# Designing a nanobody against a Collinsella SCP-2 family protein

A tryptophan projects from a helix of our target, an SCP-2 sterol transfer family protein from Collinsella, and the starting nanobody gathers around it. Every structure and effect on binding here is a prediction model's presumably reasonable guess, and none is measured.

Target sequence: MRELFDARAVLFQSEDEGESLCIECAATREGGLAVLQESDGPLTLWCFEESPHRIETEVAPEDMGALLVHFRADNAGMLPAMLRMRFTGHESGQRIRRMLRGLQVPYRVYENAPVR

Starting nanobody: EVQLVESGGGLVQAGGSLRLSCAASGRTGSPSLYGWFRQAPGKERTFVARIRNGDGSTYYADSVKGRFTISRDNAKNTVYLQMNSLKPEDTAIYYCAAATETDEYDFTVYWGQGTQVTVSS

In silico complex, binder last:
């Protein structure tokens, strides 16, 4: 088995009036998918009482099957570029999670602060 | 989808008080957060106060603690900012903000058009 890809793509990036937001996705070394969203600024602090705030959505390698079929991708490494073509804008993270739910692809979310 | 209309701004002398109102309307479900930001001339917009719809908890910028009080009238879908002991440095355009949760991890934020508060010495 050849070493798995560590491909990346930026889905959205902005910096405006002291508020930054970056959303990117990557294939993991194990053959899964990660989508990282990080924001920093006064709006982030207002919403979460913590800044910076980080959200990471992960699909384990064993759960990638339906996603790869959906995109007609040979491996996870092809996905970041394909996702960048369909998912742009400040809501890219939630839109990807909505797609995963529609495809019945399990995912996990890690967050650097509790959501209340 | 959420519309916010501020009112109650104006000119007031230092040491005085003013109450801002923000009426929320729209077809989307109730926002989970309401609050206020302000922007002084030539400066970046900064947060002032926030109230959480569910439990009513509040969060204030240090510069206004003890002087400003945010509150909400559920029946009128209106958020208030009571501003006491006003100082010239409180002079700014005050913006109402509301946020709706999209999927537990994200918010969509809506802004009002702003109301001017001018504090003269």
């Amino acid at each position: 088995m050849r070493e798995l890809f560590d491909a990346r793509a930026v889905l959205f990036q902005s910096e405006d009036e002291g508020e930054s937001l970056c959303i990117e996705c990557a294939a993991t070394r194990e053959g899964g998918l990660a989508v990282l969203q990080e924001s920093d600024g006064p709006l982030t602090l207002w919403c979460f009482e913590e800044s910076p705030h980080r959200i990471e959505t992960e699909v384990a390698p064993e759960d990638m099957g339906a996603l790869l079929v959906h995109f007609r991708a040979d491996n996870a490494g092809m996905l970041p570029a394909m996702l960048r073509m369909r998912f742009t804008g400040h809501e890219s993270g939630q839109r990807i999670r909505r797609m995963l739910r529609g495809l019945q692809v399990p995912y996990r979310v890690y967050e650097n602060a509790p959501v209340r | 989808e959420v519309q916010l209309v501020e009112s109650g701004g104006g000119l007031v002398q230092a040491g005085g008080s003013l109450r801002l109102s923000c009426a929320a309307s729209g077809r989307t479900g109730s926002p989970s957060l309401y609050g206020w930001f302000r922007q002084a001339p030539g400066k970046e917009r900064t947060f002032v106060a926030r109230i959480r719809n569910g439990d009513g908890s509040t969060y204030y910028a240090d510069s206004v603690k003890g002087r400003f009080t945010i509150s909400r009238d559920n029946a009128k879908n209106t958020v208030y900012l009571q501003m006491n002991s006003l100082k010239p440095e409180d002079t700014a355009i005050y913006y109402c903000a509301a946020a709706t949760e999209t999927d537990e991890y994200d918010f969509t934020v809506y802004w009002g058009q702003g109301t001017q508060v001018t504090v003269s010495s």

That tryptophan is target Trp46, surrounded by binder Leu33, Phe37, Phe47, Arg50, Ala97 and Ala99. Numbering is sequential along each chain, without an antibody scheme. Every swap is made in the binder, on the best design so far, called the template.

1. Q: What does Glu104→Pro in CDR3 do? A: The modelled interface deteriorates. Glu104 has no steady target partner, so lost contacts do not explain this. The variant cannot be placed reliably, perhaps because proline restricts the loop's backbone in a way that suits its present neighbors poorly.

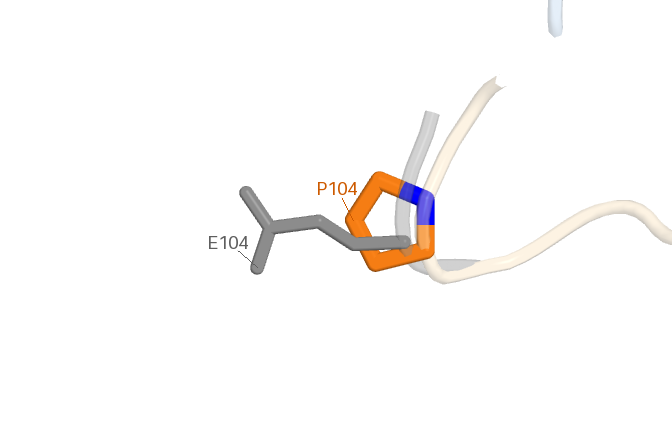
Glu104→Pro, with the old side chain gray and the new one orange; target residues, blue in close-ups, are too distant to appear here. Only one of the repeated predictions is pictured each time, with dashes for its possible hydrogen bonds; the text follows the consensus of the predictions, so the two can differ.

2. Q: How about Gly35→Asn in CDR1, Tyr59→Phe in CDR2 and Val109→Leu in CDR3? A: The calculation strongly disfavors them and finds no dependable pose. Binder Gly35 grazes target Trp46, Tyr59 lies against target Leu45 and Glu49, and binder Val109 rests on target Leu43. Larger side chains at 35 and 109 may crowd the helix, though no swap can be singled out.

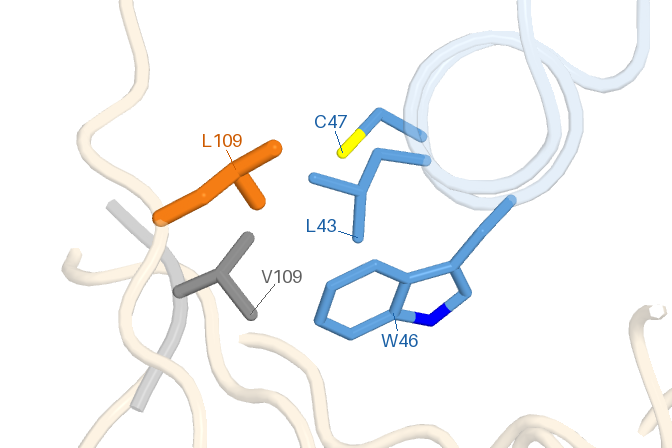
Binder Val109→Leu beside target Leu43, Trp46 and Cys47.

3. Q: What follows from Arg52→Pro and Tyr59→Leu in CDR2, with Asp103→Glu in CDR3? A: The modelled interface deteriorates sharply, and the pose is uncertain. In the template, Arg52 forms a salt bridge with target Glu49, and Asp103 forms one with target Arg97. Proline cannot supply the first charge, glutamate carries the second farther out, and leucine lacks the ring at 59. Any of these could matter.

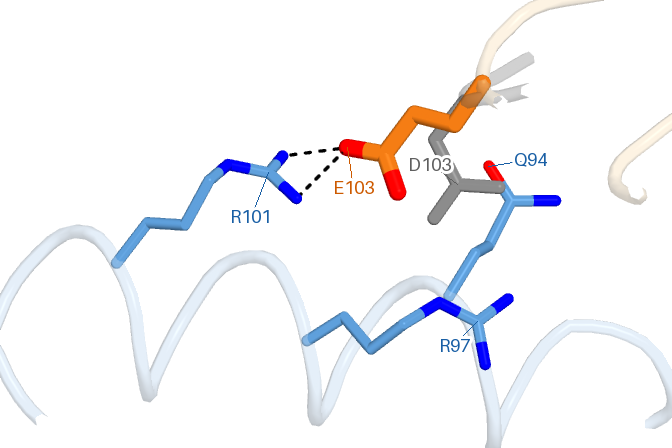
Asp103→Glu near target Gln94, Arg97 and Arg101.

4. Q: Suppose we make Leu33→Gly in CDR1 and Thr108→Gly in CDR3? A: The variant is heavily disfavored by the calculation and has no trustworthy placement. Leu33 covers target Trp46 and Cys47, whereas Thr108 only brushes target Glu91. Losing that nonpolar cover is a plausible cause, but the glycines may also loosen both loops.

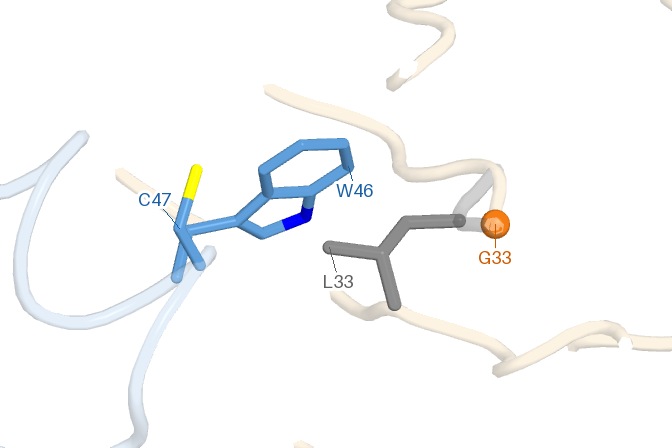
Leu33→Gly, overlaid on the template's pose, with target Trp46 and Cys47.

5. Q: What does Tyr59→Phe do alone? A: The calculation disfavors it. Phenylalanine retains the ring that meets target Leu45 and Glu49, yet the pose becomes doubtful. Tyrosine's hydroxyl may suit the polar surroundings of that glutamate, although the template shows no hydrogen bond from it to the target.

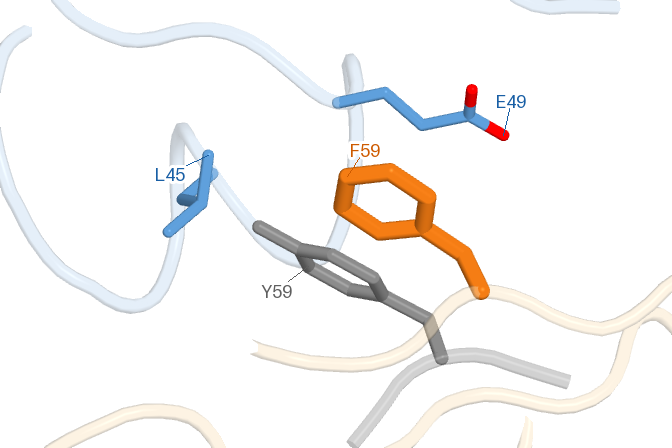
Tyr59→Phe beside target Leu45 and Glu49.

6. Q: What happens with Glu104→Pro, Tyr105→Trp and Asp106→Tyr together in CDR3? A: The modelled interface improves, and this variant becomes the template. Trp105 lays a broader ring on the patch that tyrosine occupied, target Ile55, Arg97, Val109 and Glu111. Position 106 gives up a hydrogen bond to target Gln37 and a salt bridge to target Arg97. In exchange, its tyrosine hydrogen-bonds to target His90 and lies along target His90, Glu91 and Gln94. Pro104 just reaches target Phe48, while binder Leu33 loses contact with target Cys47. Since proline alone is disfavored, the added aromatic surface probably helps, but the three swaps may depend on one another.

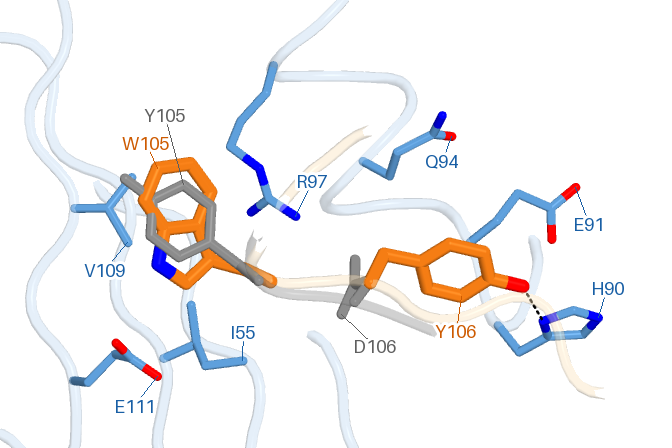
Tyr105→Trp and Asp106→Tyr among target Ile55, His90, Glu91, Gln94, Arg97, Val109 and Glu111.

7. Q: Where do Tyr59→His and the CDR3 swaps Ala99→Ser and Phe107→Leu lead? A: The modelled interface deteriorates greatly, leaving no reliable pose. Ala99 sits against target Trp46, and Phe107 against target Cys47 and Phe48. Serine brings polarity to a nonpolar contact, leucine removes an aromatic face, and histidine shrinks the ring at 59, so the cost may be shared.

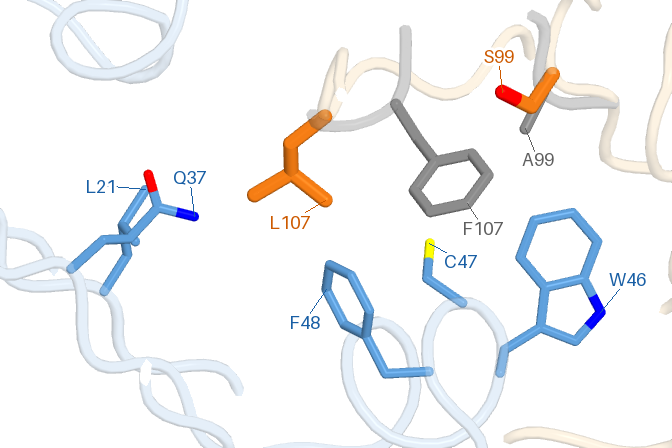
Phe107→Leu and Ala99→Ser, overlaid on the template's pose, near target Trp46, Cys47 and Phe48.

8. Q: And Gly56→Ser in CDR2 with Thr102→Ile in CDR3? A: The pair is favored by the calculation, and both swaps carry forward. Thr102, hydrogen-bonded to target Gln94 at the start, only skims it in this template, whereas isoleucine settles against it. Position 56 has no steady target contact before or after, and binder Ala49 loses its backbone hydrogen bond to target Trp46. Fuller packing at 102 is a reasonable explanation, though serine's share is unknown.

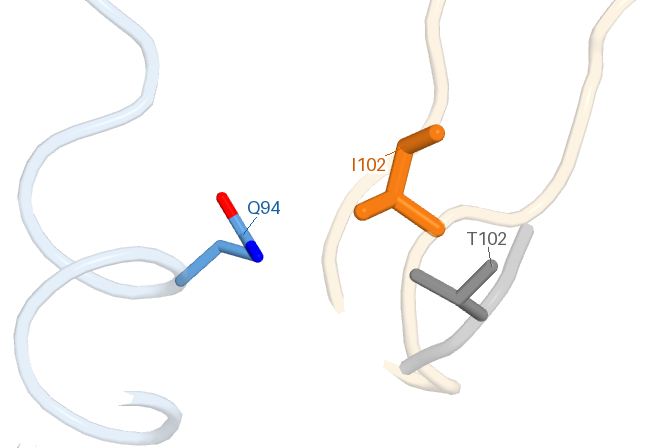
Thr102→Ile beside target Gln94.

9. Q: How do Tyr59→Ser and Asp103→Leu fare? A: They are strongly disfavored by the calculation, with no settled pose. Serine is probably too short to replace the ring against target Leu45 and Glu49. Asp103 now touches target Gln94 as well as pairing with target Arg97, and leucine, though similarly branched, has no charge to offer.

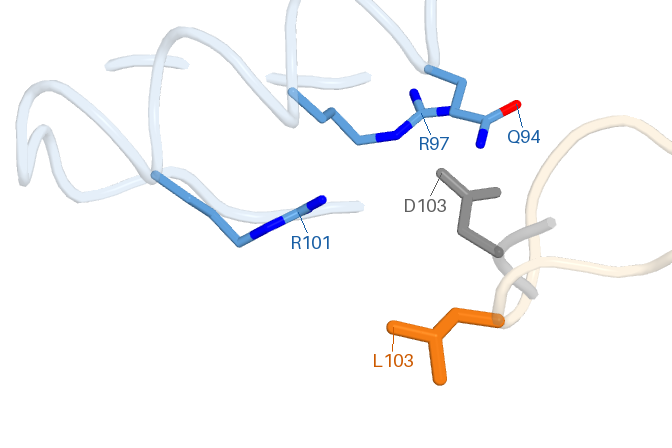
Asp103→Leu near target Gln94, Arg97 and Arg101.

10. Q: What if CDR1 receives Leu33→Tyr and Gly35→Glu? A: The modelled interface deteriorates severely, and the binder's placement is unclear. Both positions face target Trp46, leucine closely and glycine marginally. A bulky ring and a charged side chain may leave the tryptophan too little room, and burying a carboxylate is generally costly.

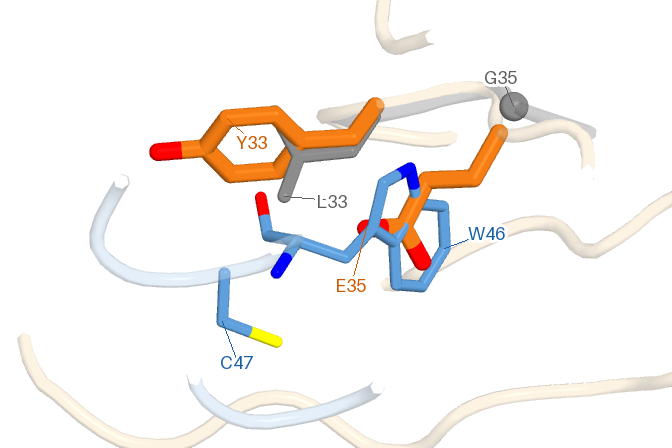
Gly35→Glu and Leu33→Tyr, overlaid on the template's pose, with target Trp46 and Cys47.

11. Q: What comes of Arg50→Gly in CDR2, with Ala98→Leu and Tyr106→Val in CDR3? A: The calculation disfavors this variant by a wide margin. Arg50 lies against target Trp46, hydrogen-bonds to its backbone and forms a salt bridge with target Glu49; glycine keeps only a faint touch on the tryptophan. Val106 still meets target Glu91 and Gln94 but loses target His90, and position 98 remains at the fringe of target Trp46. Binder Trp105 gains a backbone hydrogen bond to target Gln37, while binder Val109 leaves target Leu43. The losses at 50 and 106 probably dominate.

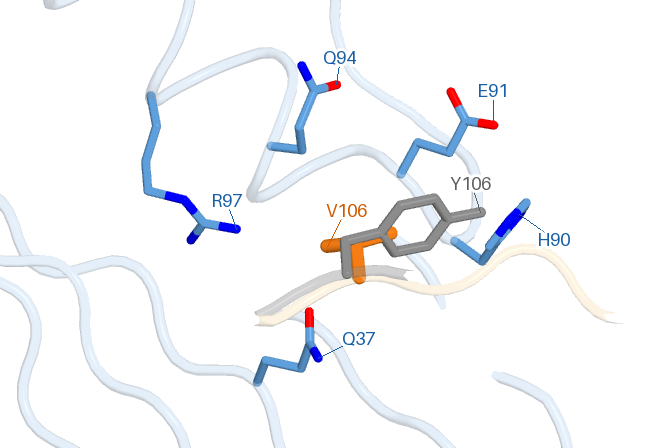
Tyr106→Val among target Gln37, His90, Glu91, Gln94 and Arg97.

12. Q: What is the effect of Thr108→Glu alone? A: The modelled interface improves, and Glu108 joins the template. Neither side chain has a steady target partner here, so direct contact does not explain the gain. The effect may be indirect: binder Ala49 recovers its backbone hydrogen bond to target Trp46, while binder Val109 loses contact with that tryptophan.

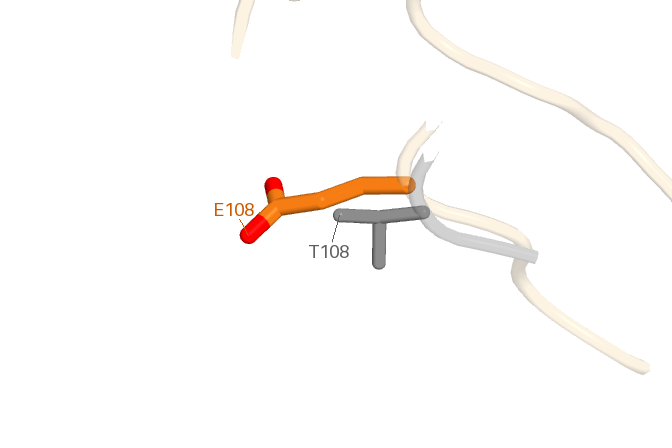
Thr108→Glu, with no target residue near enough to draw.

13. Q: How does the template respond to Arg50→Met, Asp103→Glu and Trp105→Tyr? A: Its modelled interface deteriorates steeply, and no convincing pose emerges. Methionine cannot reproduce arginine's salt bridge to target Glu49, and glutamate lengthens the side chain paired with target Arg97. Tyrosine replaces an indole that by now also hydrogen-bonds to target Glu111. Swaps that look mild may together disturb several precisely placed polar groups.

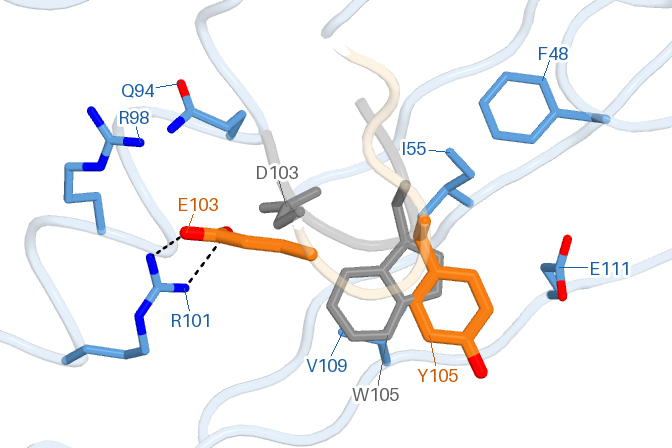
Trp105→Tyr and Asp103→Glu near target Phe48, Ile55, Gln94, Arg101, Val109 and Glu111.

14. Q: What about Ala99→Val with Asp103→His? A: This variant is heavily disfavored by the calculation and cannot be positioned with confidence. Valine may crowd target Trp46 where alanine already fits, and histidine removes the negative charge facing target Arg97. Either could be responsible.

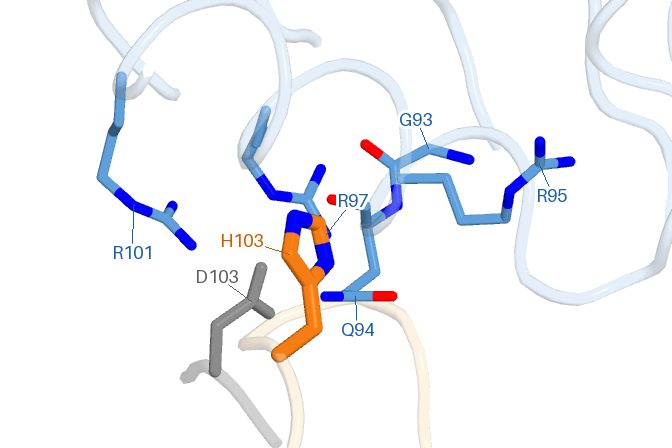
Asp103→His, overlaid on the template's pose, near target Gln94, Arg97 and Arg101.

15. Q: Suppose we combine Arg50→Lys, Tyr59→Phe and Pro104→Tyr? A: The modelled interface deteriorates. Yet Lys50 keeps arginine's contacts with target Trp46 and Glu49, Phe59 still meets target Leu45 and Glu49, and Tyr104 grazes target Phe48 as proline does. Elsewhere, a backbone hydrogen bond to target Trp46 passes from binder Ala49 to binder Tyr34, and binder Val109 shifts from target Leu43 to that tryptophan. Binder Glu44 also loses its hydrogen bond to the backbone of target Gly18. A subtly altered seating may explain what the swapped residues' own contacts do not.

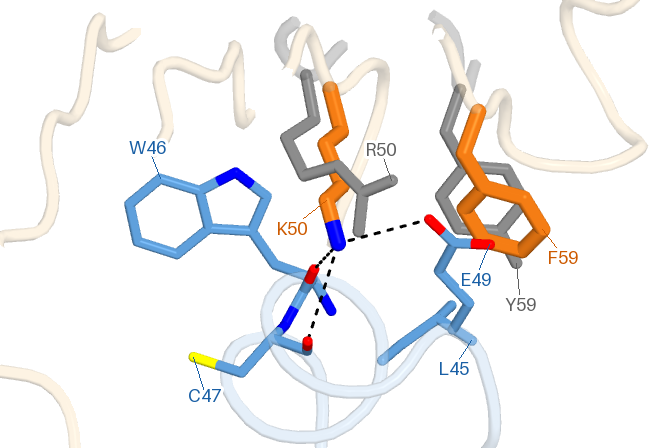
Arg50→Lys and Tyr59→Phe beside target Leu45, Trp46, Cys47 and Glu49.

16. Q: What does Leu33→Asp do by itself? A: The calculation strongly disfavors it. Leucine presses against target Trp46, but aspartate hardly reaches it, and binder Ala49 loses its backbone hydrogen bond to the same residue. The position appears to need a medium-sized nonpolar side chain, which also fits the variants carrying glycine or tyrosine there.

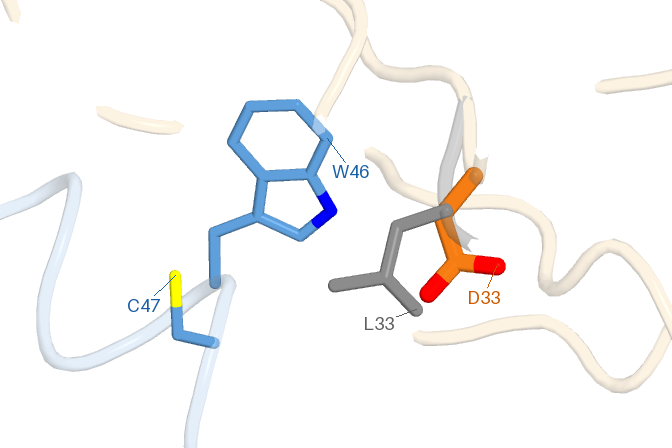
Leu33→Asp beside target Trp46 and Cys47.

17. Q: How does Phe107→Thr fare alone? A: The modelled interface deteriorates greatly, and the pose becomes unreliable. Phenylalanine's ring rests on target Cys47 and Phe48, a nonpolar surface that small, polar threonine probably cannot cover. The variant containing leucine here is also consistent with a need for the ring.

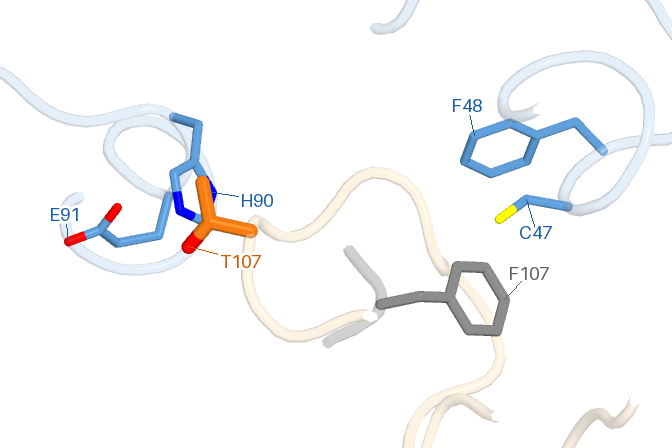
Phe107→Thr, overlaid on the template's pose, with target Cys47, Phe48, His90 and Glu91.

The best design overall is variant 12, which the calculation strongly favors over the start and places confidently on the target. It carries Gly56→Ser, Thr102→Ile, Glu104→Pro, Tyr105→Trp, Asp106→Tyr and Thr108→Glu.

Final nanobody: EVQLVESGGGLVQAGGSLRLSCAASGRTGSPSLYGWFRQAPGKERTFVARIRNGDSSTYYADSVKGRFTISRDNAKNTVYLQMNSLKPEDTAIYYCAAATEIDPWYFEVYWGQGTQVTVSS

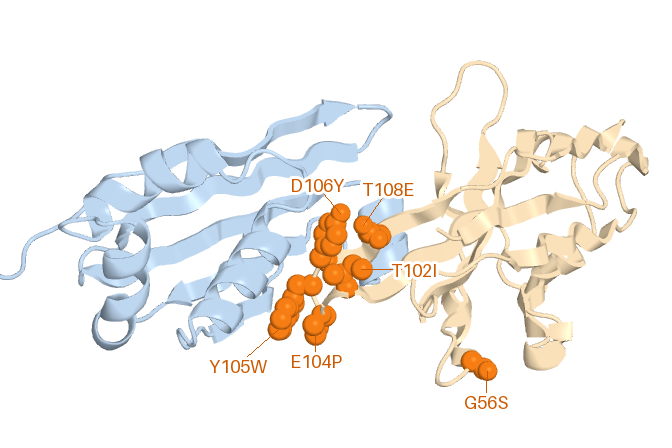
The whole final complex, with the target pale blue, the binder pale orange and the side chains that differ from the start as orange spheres.

What, then, does this target want? The predictions favor a close, largely nonpolar enclosure for target Trp46: leucine at binder position 33, small residues at 35 and 99, and the framework rings Phe37 and Phe47, which no variant tests. At its rim they favor binder Arg50, Arg52 and Tyr59 facing target Glu49.

In the binder's CDR3, they favor Phe107 over target Cys47 and Phe48, the short acid Asp103 opposite target Arg97, and Ile102 against target Gln94. They also favor large aromatics that can hydrogen-bond, with Trp105 reaching target Glu111 and Tyr106 reaching target His90, along with glutamate at 108 despite its lack of a steady partner.

Single swaps support the choices at binder positions 33, 59, 107 and 108; the rest are inferred from contacts and combined swaps. The predictions argue against adding bulk or acidic groups inside the tryptophan's enclosure, removing the charges that pair with target Glu49 and Arg97, and trimming binder Tyr59 or Phe107.